# Fitting a minibinder to a bacterial antidote protein

A tryptophan sits in a loop near the N terminus of our target, a putative addiction module antidote protein from bacteria. Beside it lies a helical surface of tyrosines, histidines and acidic residues. All structures and binding effects described here come from computational prediction, not from experiments.

Target sequence: MLETRTWDAADHLASPDDIAEYLSEALKDGDPGYFEHALGVVARAEGMSSVAASTGLNRENLYRTLSDDSNPRFQTVVKILDSLGLAFDVKPVADSVQTVAH

Starting binder, 75 residues: QAASLADLSPKERAYKVRRYKLVLRMMARKFEAENGPGASELFFEQNEDAFIRSQPSPEDRAVARRIMAELRAEQ

Predicted complex (target, then binder):
Amino acid sequence: MLETRTWDAADHLASPDDIAEYLSEALKDGDPGYFEHALGVVARAEGMSSVAASTGLNRENLYRTLSDDSNPRFQTVVKILDSLGLAFDVKPVADSVQTVAH
Amino acid sequence: QAASLADLSPKERAYKVRRYKLVLRMMARKFEAENGPGASELFFEQNEDAFIRSQPSPEDRAVARRIMAELRAEQ
Repeated sequence: MLETRTWDAADHLASPDDIAEYLSEALKDGDPGYFEHALGVVARAEGMSSVAASTGLNRENLYRTLSDDSNPRFQTVVKILDSLGLAFDVKPVADSVQTVAH
Repeated sequence: QAASLADLSPKERAYKVRRYKLVLRMMARKFEAENGPGASELFFEQNEDAFIRSQPSPEDRAVARRIMAELRAEQ
């Protein structure tokens, strides 16, 4: 049952598994801008000071990196994911895993 | 306090709507995993009113109703 407070997505991202699922779903639309936005939501929920400390980025750079349309460097995205206990898992494109059973 | 959709640019509004749908789908899937096939309908039944009422304005609540209608149709 939801509380009477303003509903916020971040209140439901409590575990590493929830965070991983959220970020993975954000990637499925194929819109990198939305993934950057979603990463920013997660980082703010975890705490920008904590993420900055774990990644070695100062807070100002982290805020800029996680702003919409910033196009962060890939190594920065990897560092942020690592600070959250996460990593990318690269898989074959769906066409190489044909849905027709043989 | 709470950011109304009226205070957001079209892009920010779209991102907020996508975020709501994404999180609610995740919650419904978790509920179904815990309670068996088809339980997602019960999840939406139990949580729809609270989600809509938590929104800060009538416009936000109208959007929340559309989100719920879309998510329930996906089930």

The binder lays helix 1 across this surface. Its Y20, V23 and L24, with F51 from helix 2, gather around the target's tryptophan, W7. Binder L22 and M26 lean on target Y22, while binder K11, R18, R29 and K30 form salt bridges. Each mutant is made from, and compared with, the baseline: the best design so far.

## The middle of helix 1

V23L+M27Q may leave the binder about as potent as the baseline. Binder L23 keeps target A9 and Y22 but trades W7 and H12 for L13, while binder Q27 meets target H12 as methionine did. Binder S54 also reaches target T6 and W7, so gains and losses may cancel. The baseline stays.

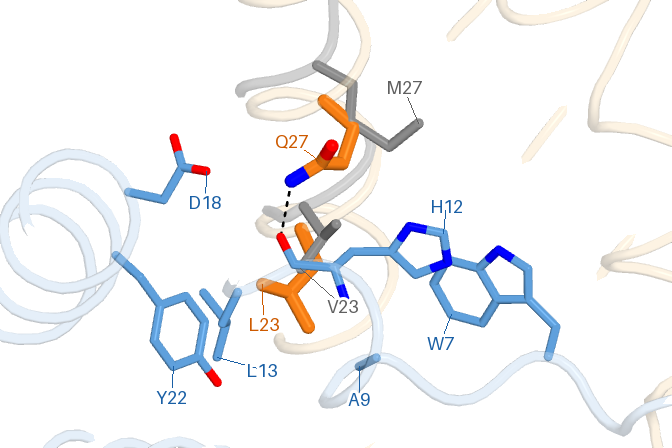
V23L+M27Q near target W7, A9, H12, L13 and Y22, with old side chains gray, new ones orange and target residues blue. Throughout, dashed lines are the polar contacts of just the one model drawn; the text goes by what most predictions agree on, which may be fewer bonds.

Modeled next is M26I+A50L, which appears to leave binding essentially unaffected. Binder I26 lets go of target D18 but still covers E21 and Y22, suggesting that another sizable hydrophobic residue can serve here. Binder L50 finds no lasting partner, and neither change is kept.

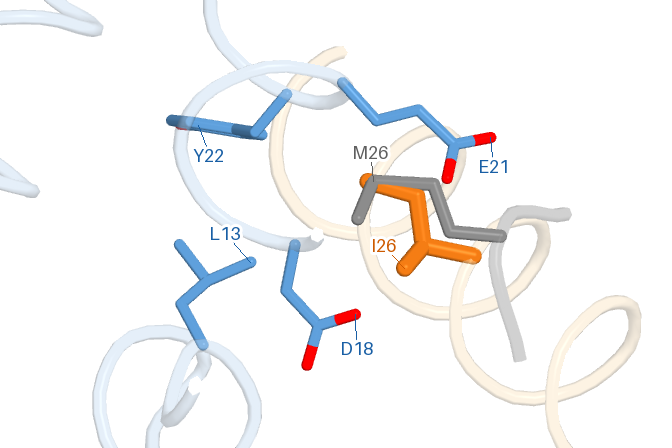
M26I beside target D18, E21 and Y22.

Consider R18K+V23A. Predicted affinity is about level with the baseline, which stays. Binder K18 retains the salt bridge to target D29 but not to D31. Binder A23 reaches target W7 and A9 but falls short of H12 and Y22. Those lost contacts seem dispensable in this setting.

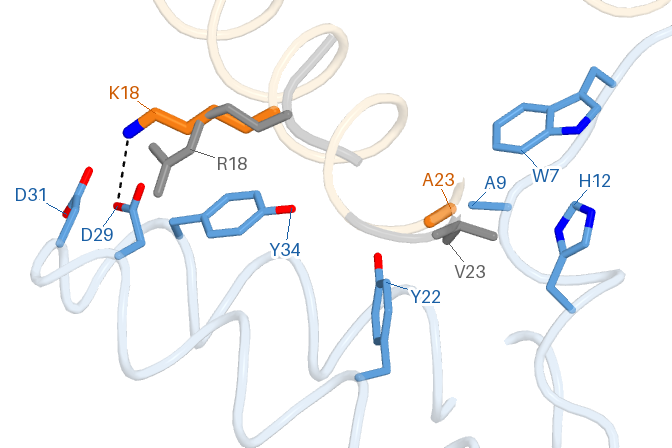
R18K+V23A among target W7, A9, D29, D31 and Y34.

M26S leaves a design predicted to bind more weakly, and is dropped. Methionine lay along target D18, E21 and Y22; with serine, the binder cannot be placed reliably. A short polar side chain probably cannot cover the surface that methionine or isoleucine does.

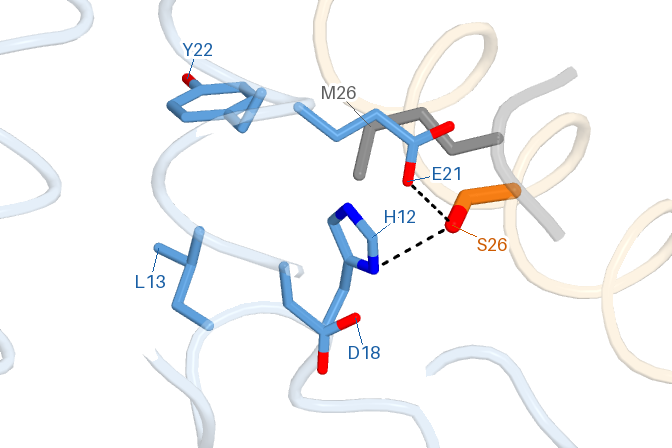
M26S with target D18, E21 and Y22.

K11T+L22P may render the binder less potent than the baseline. Binder K11 paired with target D69, and binder L22 nestled among target Y22, E25, A26 and Y34. The mutant's placement is uncertain, and it is set aside. Proline tends to disrupt helices, but the lost charge could also contribute.

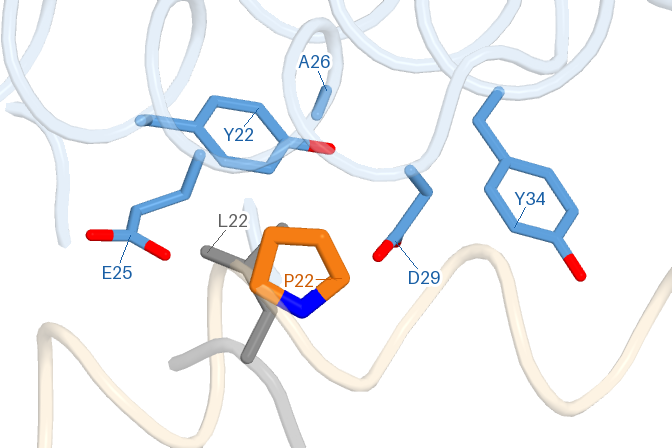
L22P facing target Y22, E25, A26 and Y34.

## The tryptophan loop and the neighboring helices

Here the modeled change is A2P+A50Y, and it appears to enhance binding. Neither alanine did much at the interface. Now binder P2 rests on target T6, while binder Y50 lies against target W7 and hydrogen-bonds to the backbone of R5. A broader grip on this loop plausibly helps, though the credit cannot be divided. Both changes enter the baseline.

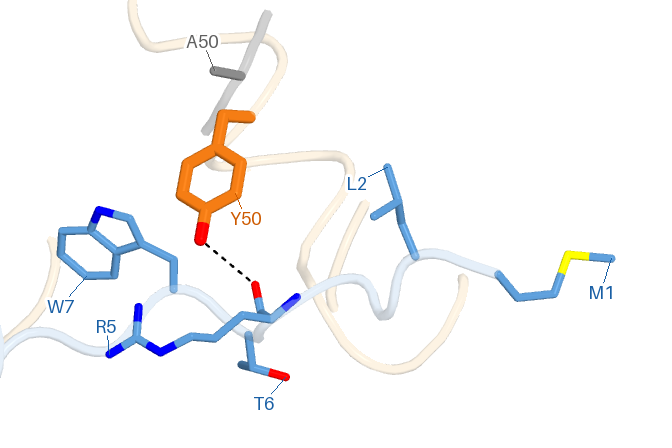
A50Y beside target R5, T6 and W7.

Consider R19M. Relative to the baseline, predicted affinity is raised, and the change is kept. Methionine preserves contact with target A9 and Y22 and the backbone hydrogen bond to Y34, giving up arginine's contact with V41 and hydrogen bond to H37. Binder Y15 gains a hydrogen bond to target D31. This partly nonpolar spot may be a costly place to bury a large charged group.

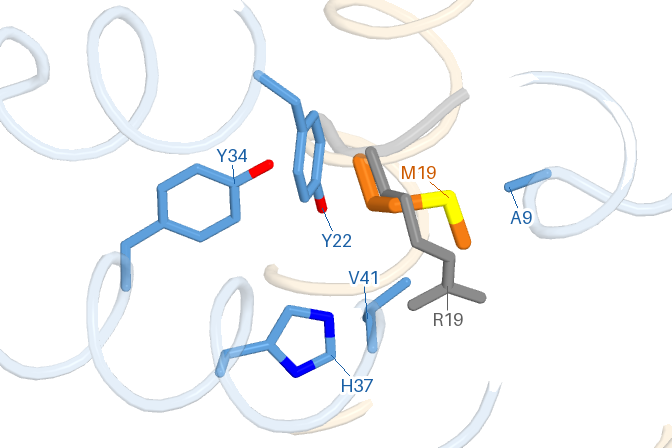
R19M among target A9, Y22, Y34, H37 and V41.

M26K+M27L yields a weaker predicted binder and is discarded. Binder K26 gains a salt bridge to target D18 but leaves Y22, while binder L27 keeps target H12 and loses W7. The bridge from binder R29 to target E21 also goes, as does contact between binder Y15 and target H37. The new charge pair apparently cannot repay these losses, although either change could be responsible.

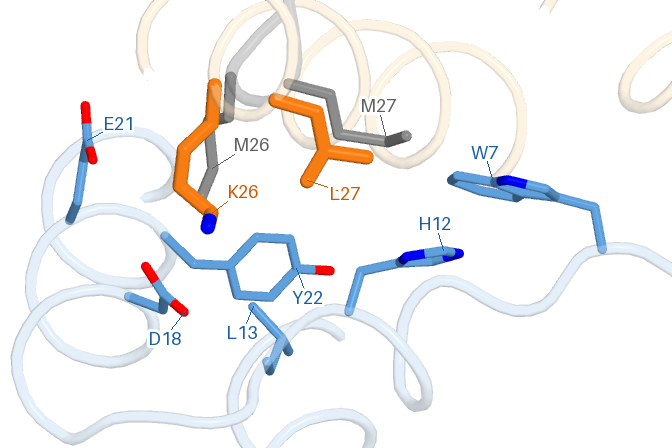
M26K+M27L near target W7, H12, D18, E21 and Y22.

P2Y+V23Y may render the binder far less potent, so the baseline stands. Binder Y2 adds target R5 and D8 to its contact with T6, and binder Y23 gains target A9 and L13 but loses Y22. Nearby, binder M19, L24 and M27 lose target A9, W7 and H12, respectively. Since leucine and alanine were tolerated at position 23, the larger ring may be crowding its neighbors away, but its effect is not isolated.

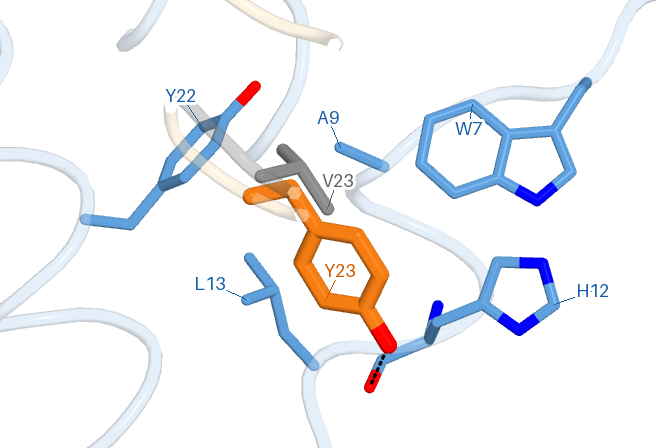
V23Y among target W7, A9, H12, L13 and Y22.

## The acidic rim and the aromatic center

When E12D is modeled, binding appears essentially unaffected. Both glutamate and aspartate put a negative charge near target D68, so shortening the side chain presumably leaves any repulsion in place. The baseline keeps E12.

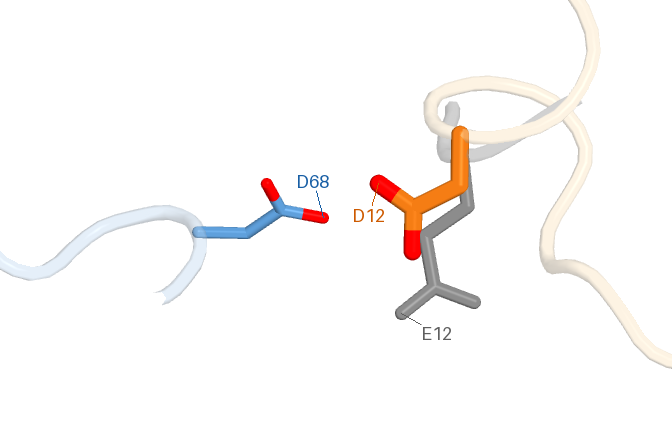
E12D near target D68.

Consider R29K+F51R. Predicted affinity is lowered, and the pair is dropped. Binder K29 preserves the salt bridge to target E21. Binder R51, however, abandons the phenylalanine's contact with target W7 and only grazes H12, and binder V23 loses W7 too. Reduced nonpolar cover on the tryptophan is the likelier cause, though the changes are not tested separately.

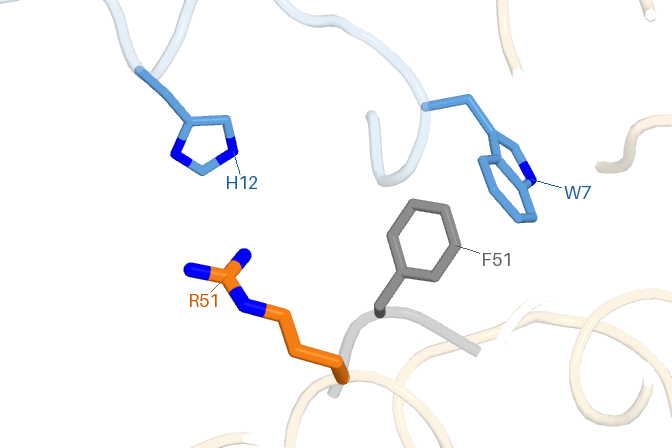
F51R beside target W7 and H12.

K16R+P58E makes a stronger predicted binder and becomes the baseline. Binder position 16 only brushes target H37 before and after, and position 58 has no stable contact with either side chain. Binder P2 picks up target D8, but the contacts do not really explain the gain.

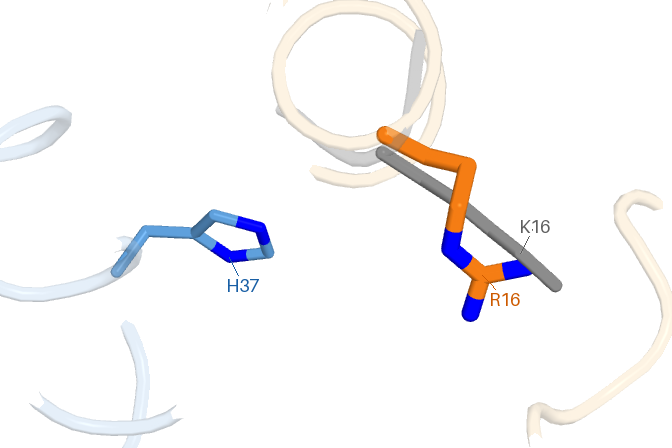
K16R near target H37.

M19G+S54N may render the binder more potent, and both changes are carried forward. Binder G19 sheds methionine's contacts with target A9, Y22 and H37 yet keeps the backbone hydrogen bond to Y34. Binder Y20 now reaches target A9 and hydrogen-bonds to the backbone of W7. Binder N54 replaces serine's bonds to target T6 and W7 with a backbone-to-backbone bond to W7.

Removing bulk may let the loop settle differently against the binder, outweighing losses such as the bond from binder Y50 to target R5. Neither change can be credited alone.

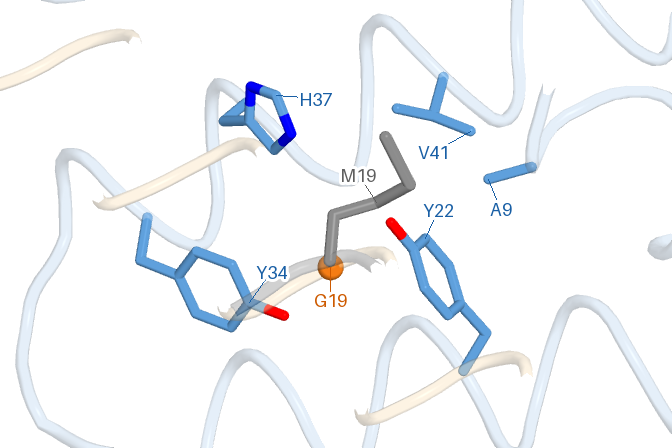
M19G among target A9, Y22, Y34 and H37.

## From the outer surface to the contact face

The model now takes S40A+R72L, which appears to leave binding about the same. Neither binder position, in helices 2 and 3, holds a contact before or after. Indirectly, binder N54 settles against target W7 while binder Y20 loses its hydrogen bond there. The baseline is unchanged.

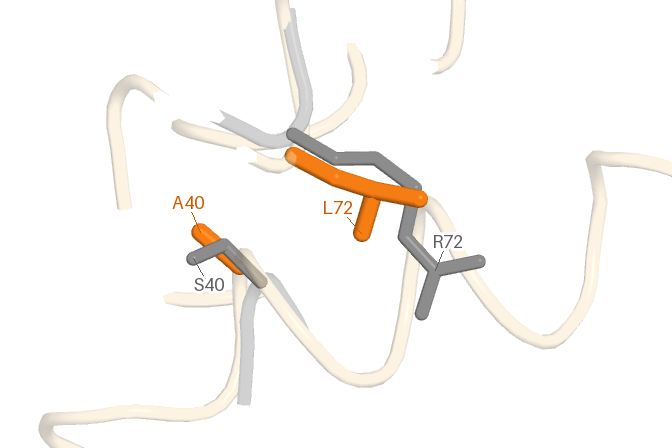
S40A+R72L, with no target residue close enough to draw.

Consider Q46L. Predicted affinity is neither clearly raised nor lowered, and the change is not kept. Neither side chain at this helix 2 position steadily engages the target, which probably explains the indifference.

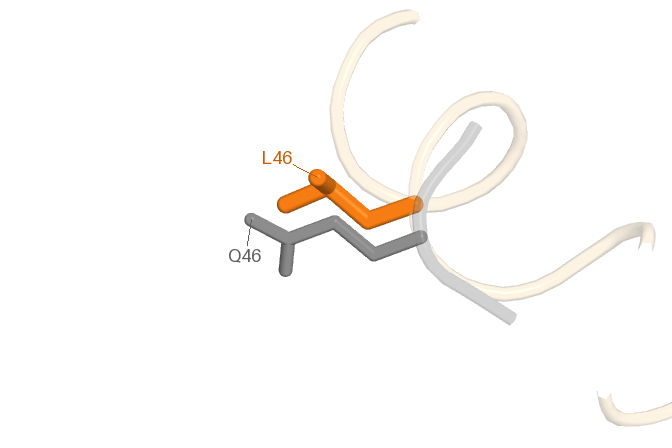
Q46L, with no target residue close enough to draw.

L22F+F51M leaves a weaker predicted binder and is not adopted. Binder F22 adds target E21 to leucine's contacts with Y22 and E25, but binder M51 loses target W7. The whole binder shifts: its P2 leaves target T6 and D8, and its R16 approaches the like-charged target R44. Extra bulk at 22, the missing ring at 51, or both may be responsible.

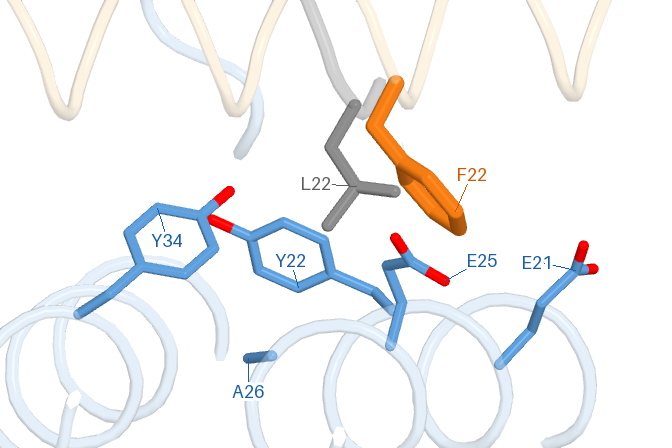
L22F facing target E21, Y22 and E25.

## The whole interface

The best design carries A2P+K16R+R19G+A50Y+S54N+P58E. It is predicted to bind far better than the start, and its interface is modeled with confidence.

Final sequence: QPASLADLSPKERAYRVRGYKLVLRMMARKFEAENGPGASELFFEQNEDYFIRNQPSEEDRAVARRIMAELRAEQ

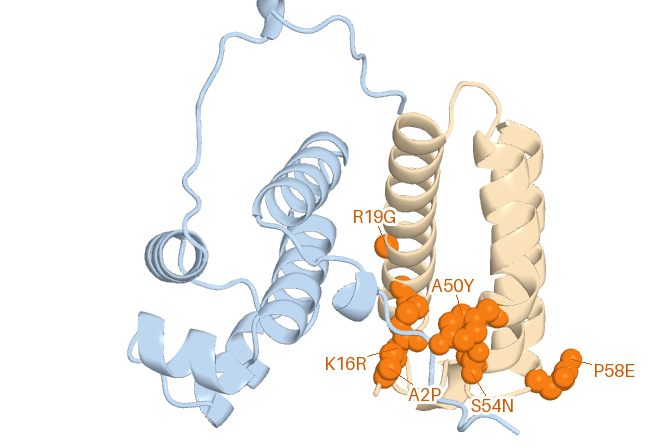
The final complex, with the target pale blue, the binder pale orange and side chains that differ from the start as orange spheres.

The predictions favor a binder that surrounds target W7 with aromatic and nonpolar side chains, here Y20, L24, Y50 and F51. They also favor engaging the rest of that loop, through binder P2 against target T6 and D8, and through hydrogen bonds from binder Y20 and N54 to the target backbone.

Along binder helix 1, the favored pattern is aliphatic side chains at 22, 23 and 26 against target Y22, an uncharged residue at 19 (glycine in the best design), and Y15 spanning target D31, Y34 and H37. Basic binder residues at 11, 18, 29 and 30 meet the acidic rim at target D69, D29/D31, E21 and D18, respectively.

The predictions argue against serine at binder position 26. With less certainty, because the evidence comes from paired changes, they also disfavor lysine at 26, proline or phenylalanine at 22, tyrosine at 23, and losing the aromatic ring at 51.